# Substitutions in a minibinder against a Dyadobacter Crp/Fnr regulator

The target is a Crp/Fnr family transcriptional regulator from Dyadobacter.

Target sequence: MNKSRLITYLSHLHPIRPEFEELLSKKLQQHIFKKGRALREPLRSSSVWFVAHGILKASYYDQVGNEHVTRFWHEDEILLLEVNAYKSIPSADYLIMLEDTVLLSLPDHVIGYCLKNFREAHTLRAMLFHKDRDRAEVLGHLLKLPLADGYGKFREIYPVHRIPVKDVASYLGVHPKRISELRSKR

Starting binder sequence: MKLTKEQILEIVEEALKDFEKKFGVKFDKSHAEAMADTLYKLGFDKFNAEQVKEEFSEMFTESIGPSYKSYLQFKEEEGLDDSFTFEDYLNL

All structures and binding effects described here are predicted by computation, and none has been measured.

## F23H and E62G

What happens when the binder takes F23H in helix 1 and E62G in helix 3? Predicted affinity decreases sharply. Position 23 has no lasting target contact with either side chain. G62 keeps the backbone hydrogen bond to target R125 but loses glutamate's packing against F129. Glycine may also loosen the helix, although the two substitutions cannot be judged separately.

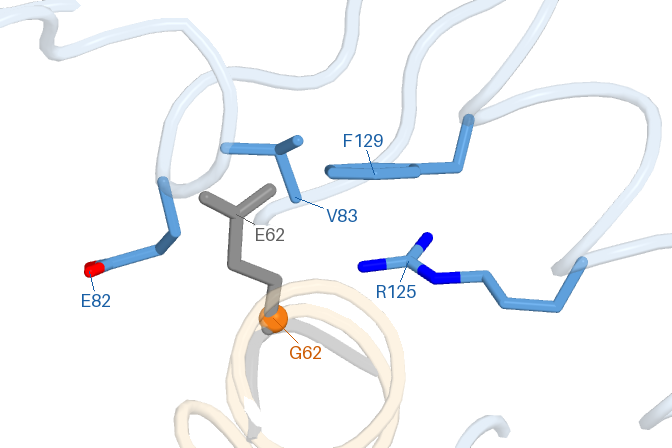
E62G is shown near target E82, V83, R125 and F129, with the old side chain in gray, the new in orange and target residues in blue. In every panel, a dashed line is a polar contact in that particular model; some don't hold up in repeat predictions, and the text doesn't count them.

## E62L

How does E62L fare on its own? Predicted affinity is essentially unchanged, and the starting design remains the parent sequence. Leucine preserves the contacts with target R125 and F129 and adds packing against E82, V83 and Y86. Touching more of the target brings no evident benefit here.

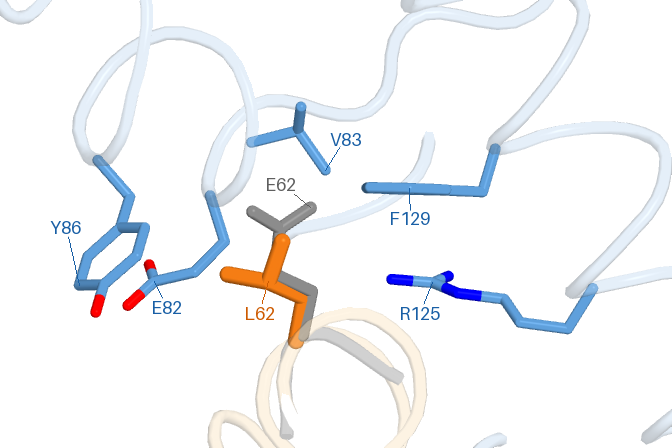
E62L is shown with target E82, V83, Y86, R125 and F129.

## F27L

What does F27L do in the loop after the binder's first helix? It is expected to hurt binding. Phenylalanine lies against target K116 and H122, whereas leucine reaches only K116, and binder H31 also loses its packing on target N117. The broad, flat ring probably fills this space better than a smaller, branched side chain.

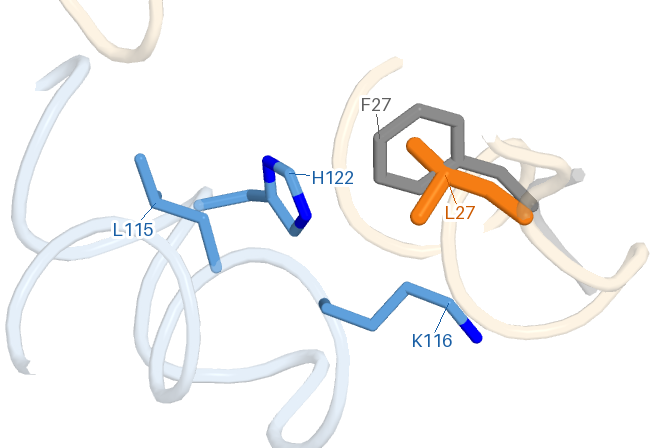
F27L is shown with target L115, K116 and H122.

## T38Q

What follows from T38Q in binder helix 2? Predicted affinity decreases greatly. Threonine packs against target T123 and hydrogen-bonds to it, while glutamine only grazes T123 and M127. The binder shifts, losing contacts with target K116, A126 and R133. Both side chains are polar, so the likely problem is that glutamine is too long for this close approach.

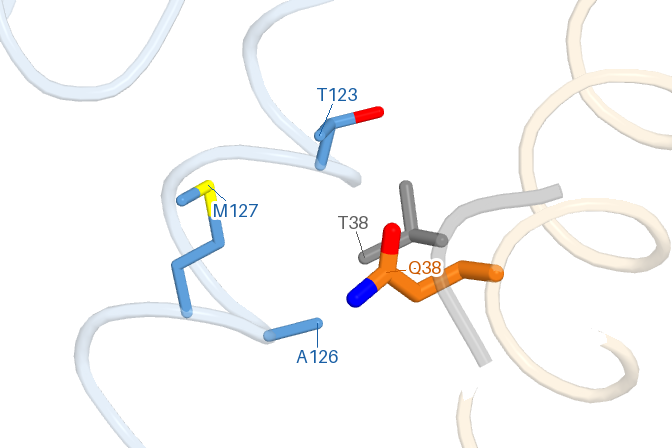
T38Q is shown with target T123, A126 and M127.

## K22N and I64M

How does the binder respond to K22N in helix 1 together with I64M in helix 3? Predicted affinity decreases. Position 22 stays out of steady contact, and methionine packs on target L115 as isoleucine does. Binder H31 trades packing on target N117 for a hydrogen bond to the K116 backbone, and binder F60 meets target H122. These contacts do not readily explain the decline.

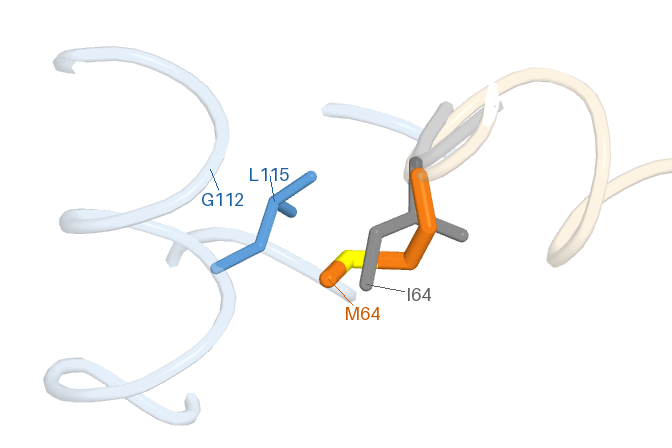
I64M is shown with target G112 and L115.

## F44Y

What is the effect of F44Y, in the loop following binder helix 2? Predicted affinity increases, and this mutant becomes the parent sequence. F44 makes no steady target contact, but Y44 both packs against target H130 and hydrogen-bonds to it. Binder L42 also gains packing on target A126. The added hydroxyl apparently gives the ring a polar anchor, a good match for histidine, which can donate or accept a hydrogen bond.

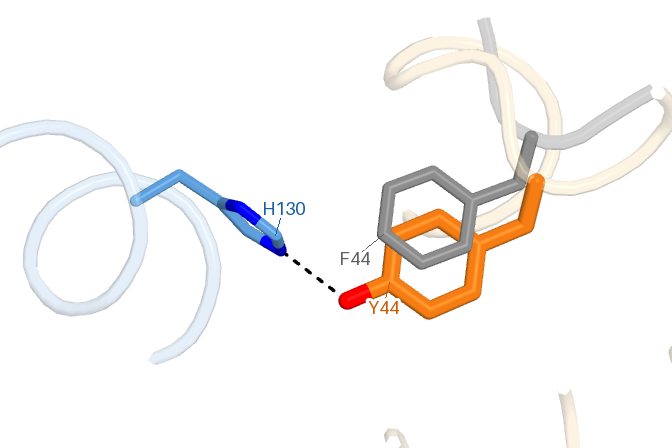
F44Y is shown with target H130.

## E55P

What happens with E55P in binder helix 3? The substitution is expected to hurt badly. Glutamate's salt bridge to target R133 disappears, proline makes no lasting contact, and binder L42 comes away from target A126. Proline also lacks the backbone amide hydrogen that a helix relies on, so the cost may lie in distorting a helix that carries many interface residues.

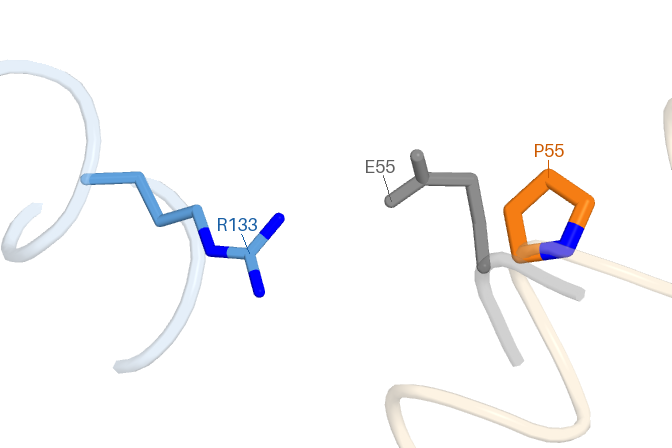
E55P is shown with target R133.

## H31Y, T38Q and E62T

What comes of combining H31Y and T38Q in helix 2 with E62T in helix 3? Predicted affinity decreases, and the binder settles into a different position. Y31 retains histidine's hydrogen bonds to target H122 and the L115 backbone, but it packs on K116 and N117 instead of spanning N117, F118, R119 and H122.

Q38 does hydrogen-bond to target T123 this time, though its packing moves to R119. T62 gives up hydrogen bonds to target N84 and R125. The larger residues in helix 2 may displace the binder, but no single substitution can be blamed.

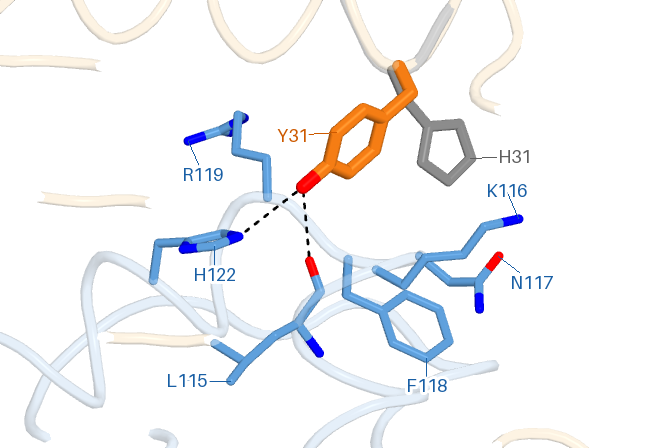
H31Y is shown with target L115, K116, N117, F118, R119 and H122, with the old binder laid onto the new pose.

## F23L and E62N

Where do F23L in helix 1 and E62N in helix 3 take the design? Together they are expected to help, and both enter the parent sequence. L23, like F23, has no steady target contact. In the preceding design, binder E62 hydrogen-bonds to target N84 but sits near the like charge of target E82. Asparagine gives up that bond, removes the charge, keeps the backbone bond to R125 and packs on F129.

Relief of repulsion is plausible, yet E62L also removes the charge and brings no predicted gain. Asparagine's particular shape may matter, or F23L may contribute through the binder's own fold.

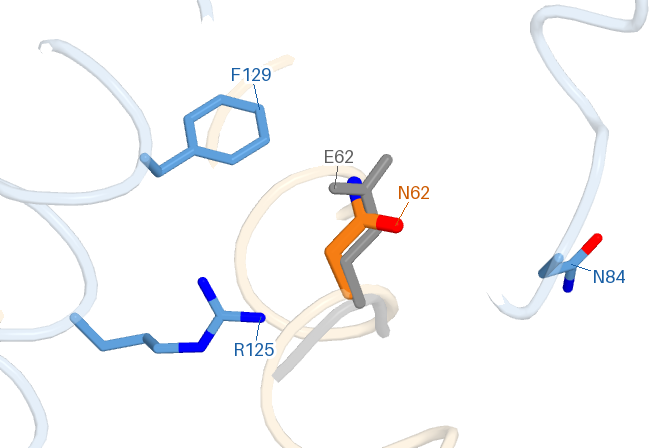
E62N is shown with target N84, R125 and F129.

## L90E

What does L90E do in binder helix 4? Predicted affinity decreases steeply, and the mutant has no reliable bound arrangement. In the parent sequence, leucine rests against target H109 and G112. Glycine has no side chain and leaves a stretch of helix open for a nonpolar group to cover. A carboxylate there would probably have to shed water with little compensation.

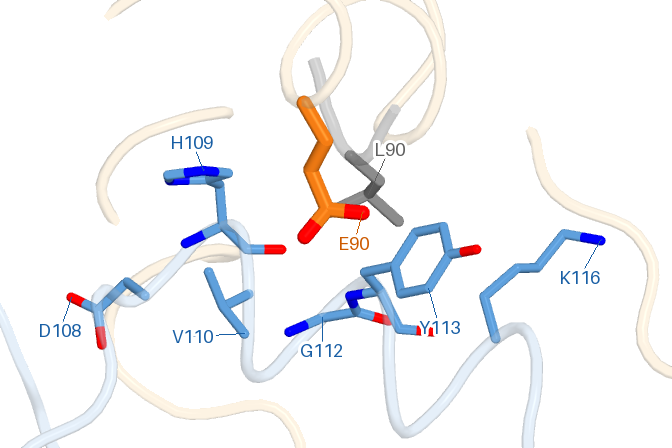
L90E is shown near target H109, G112, Y113 and K116, with the mutant laid onto the earlier design's pose.

## L42M

How does L42M in binder helix 2 compare? Predicted affinity holds about level, so leucine stays. L42 packs on target H130, while methionine reaches A126 and M127 as well. Either nonpolar side chain seems adequate, and methionine's extra reach may be offset by the cost of ordering a more flexible chain.

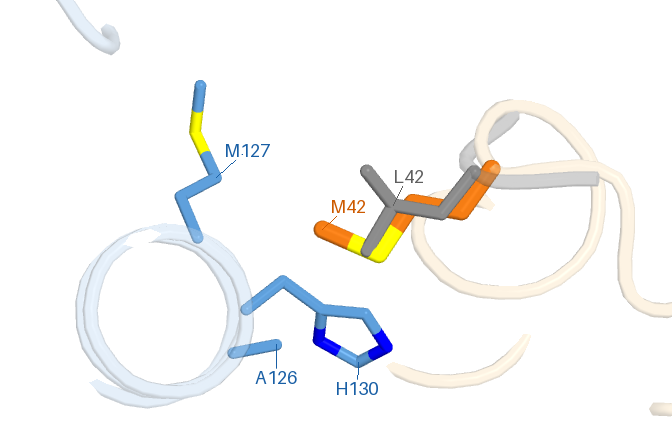
L42M is shown with target A126, M127 and H130.

## S30K, E55M and M59Y

What happens when S30K in helix 2 accompanies E55M and M59Y in helix 3? A large decrease in affinity is predicted. K30 packs on target R119, which serine only brushes, and M55 lacks the salt bridge to R133. Y59 keeps methionine's packing on target A126 and F129, adds R125 and hydrogen-bonds to the H122 backbone.

The binder shifts, however, parting its F27 from target H122 and its N62 from target F129. Tyrosine's bulk or a lysine beside arginine could be responsible, but this mutant does not isolate either.

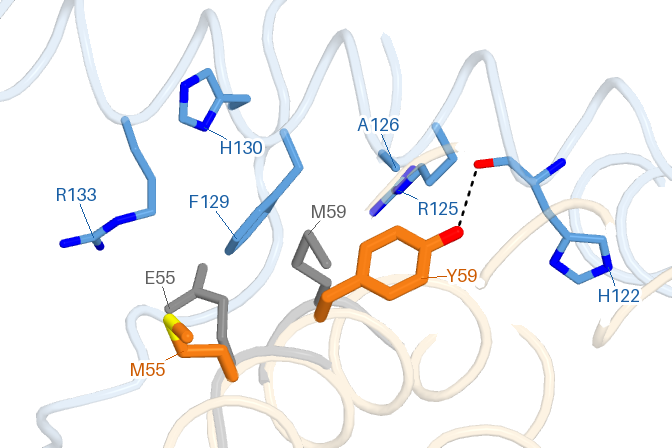
M59Y and E55M are shown with target H122, R125, A126, F129, H130 and R133.

## M59A

What about M59A alone, in the same helix 3? It is expected to hurt. Methionine lies across target A126 and F129, and alanine is too short to hold contact with either. Since alanine suits helices well, the loss of nonpolar packing is the likelier cause.

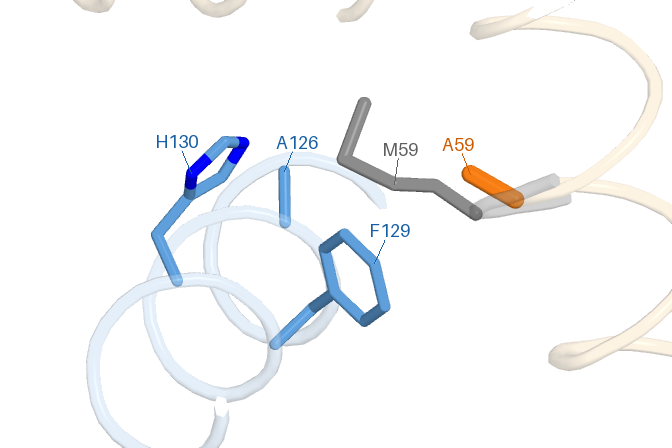
M59A is shown with target A126, F129 and H130.

## V25I, E55M and L90K

How does the binder fare with V25I in the first loop, E55M in helix 3 and L90K in helix 4? Predicted affinity decreases drastically, and no trustworthy placement on the target emerges. In the parent sequence, V25 only skims target K116, E55 pairs with R133, and L90 covers H109 and G112. Given L90E, a charge at position 90 is the leading suspect, though the other substitutions may contribute.

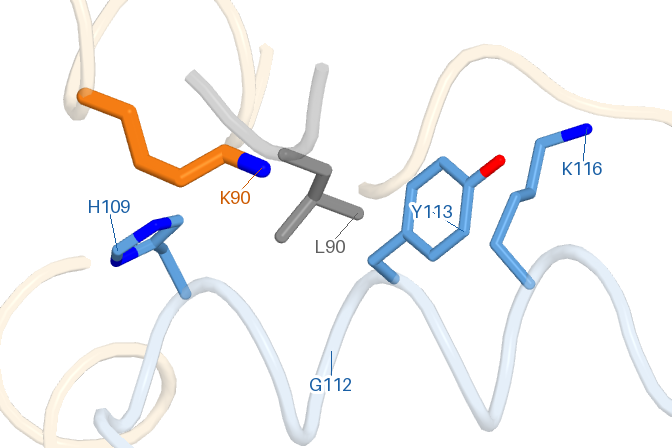
L90K is shown near target H109, G112, Y113 and K116, with the mutant laid onto the earlier design's pose.

## E55M

What does E55M do by itself? Predicted affinity hardly moves, and the parent sequence keeps glutamate. Methionine loses the salt bridge to target R133 and forms no steady contact in its place, so that bridge appears dispensable. This suggests that E55P acts mainly through the helix backbone, and that the two combinations containing E55M suffer chiefly from their other substitutions.

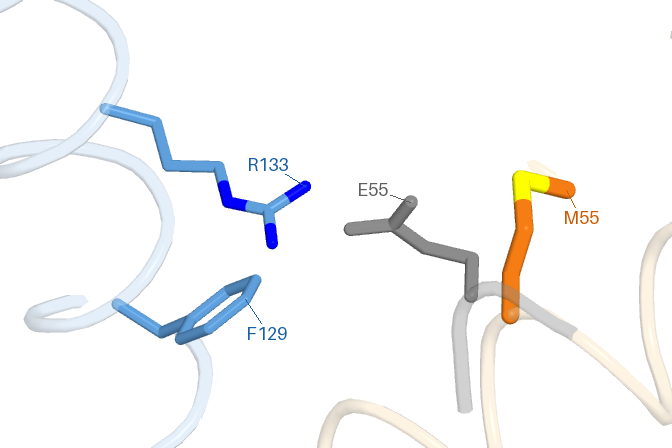
E55M is shown with target F129 and R133.

## K26S, Y89H and N91I

What results from K26S in the first loop, Y89H in helix 4 and N91I in the tail? Predicted affinity increases, and all three join the parent sequence. S26 keeps the backbone hydrogen bond to target K116 and adds a side-chain bond, while removing a positive charge near that lysine. H89 packs on target H109 as tyrosine does, and position 91 still only grazes Y113.

Elsewhere, binder F27, P66 and E87 gain packing on target L115, D108 and K116 respectively, while L90 loses H109. Serine offers the clearest chemical explanation, but the credit belongs to the group.

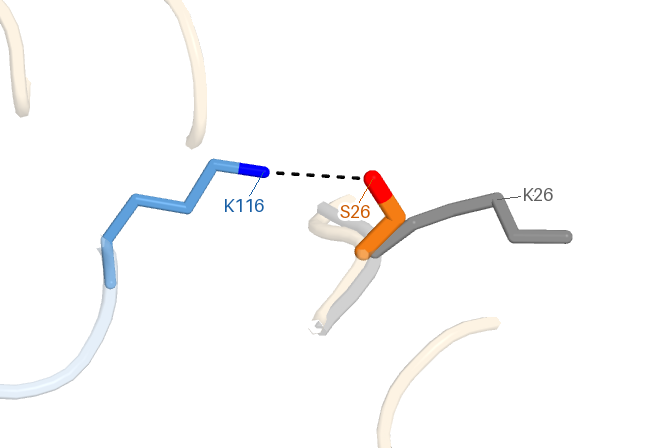
K26S is shown with target K116.

## Y44F, S63D and S67A

What happens when the loop substitution Y44F comes with S63D and S67A in helix 3? The combination is expected to hurt severely, and the binder cannot be placed with confidence. Y44F removes the hydroxyl that bonds to target H130, and S67A removes the one that bonds to the backbone of D108 and G112. S63D puts a charge where serine fits against target R125.

Earlier designs with F44 do find a place on the target, so the serine substitutions probably contribute, although their shares are unknown.

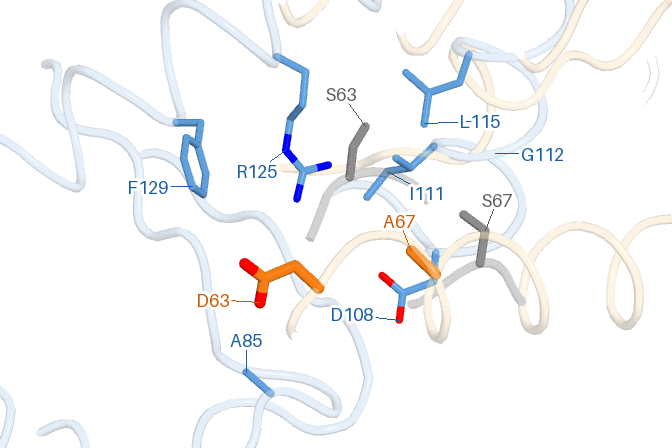
S63D and S67A are shown near target D108, G112, L115 and R125, with the mutant laid onto the earlier design's pose.

## M59V, E87F and L90P

How does M59V in helix 3 work out alongside E87F and L90P in helix 4? Predicted affinity decreases heavily, with no dependable model of the complex. Valine is shorter than the methionine that reaches target A126 and F129. Phenylalanine cannot replace glutamate's salt bridge to target K116, and proline may disrupt the helix where leucine covers target G112. Any of these could matter.

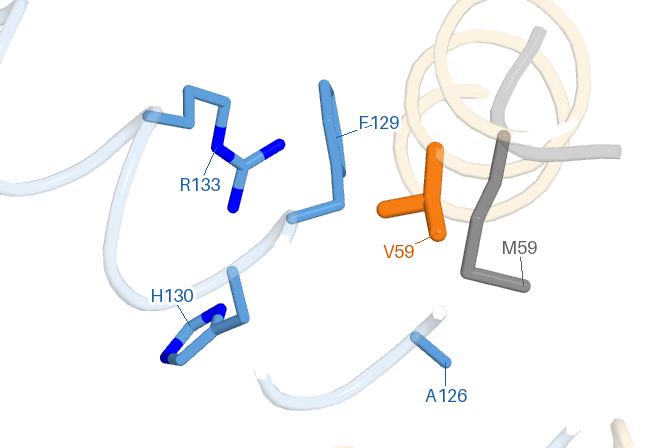
M59V is shown with target A126, F129, H130 and R133.

## What this target wants from a binder

The best design carries F23L, K26S, F44Y, E62N, Y89H and N91I. Its predicted affinity is far higher than that of the starting design, and its interface is modelled with confidence.

Final binder sequence: MKLTKEQILEIVEEALKDFEKKLGVSFDKSHAEAMADTLYKLGYDKFNAEQVKEEFSEMFTNSIGPSYKSYLQFKEEEGLDDSFTFEDHLIL

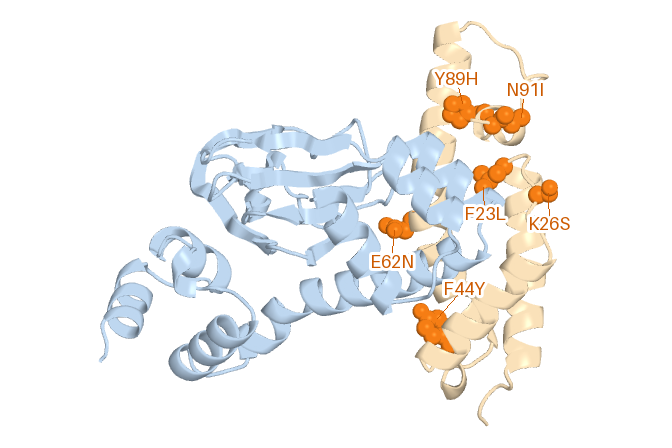
The whole final complex is shown with the target in pale blue, the binder in pale orange and the side chains that differ from the start as orange spheres.

The predictions favor a binder that covers the target's helical surface from D108 to R133. Single substitutions support an aromatic ring at binder position 27 against target K116 and H122, a long nonpolar side chain at 59 over A126 and F129, and leucine at 90 over G112. They also favor compact, polar threonine at 38 for target T123 and tyrosine at 44 for target H130.

Evidence from combined substitutions is less direct. It favors serine at binder position 26 beside target K116 and asparagine at 62 beside R125 and F129, along with keeping H31, S63, S67 and E87. Positions 42 and 55 both tolerate methionine.

The predictions argue against proline in the contact helices, charge at position 90, a longer side chain at 38 and smaller ones at 27 or 59. Extra contacts alone, as with E62L and L42M, need not raise predicted affinity.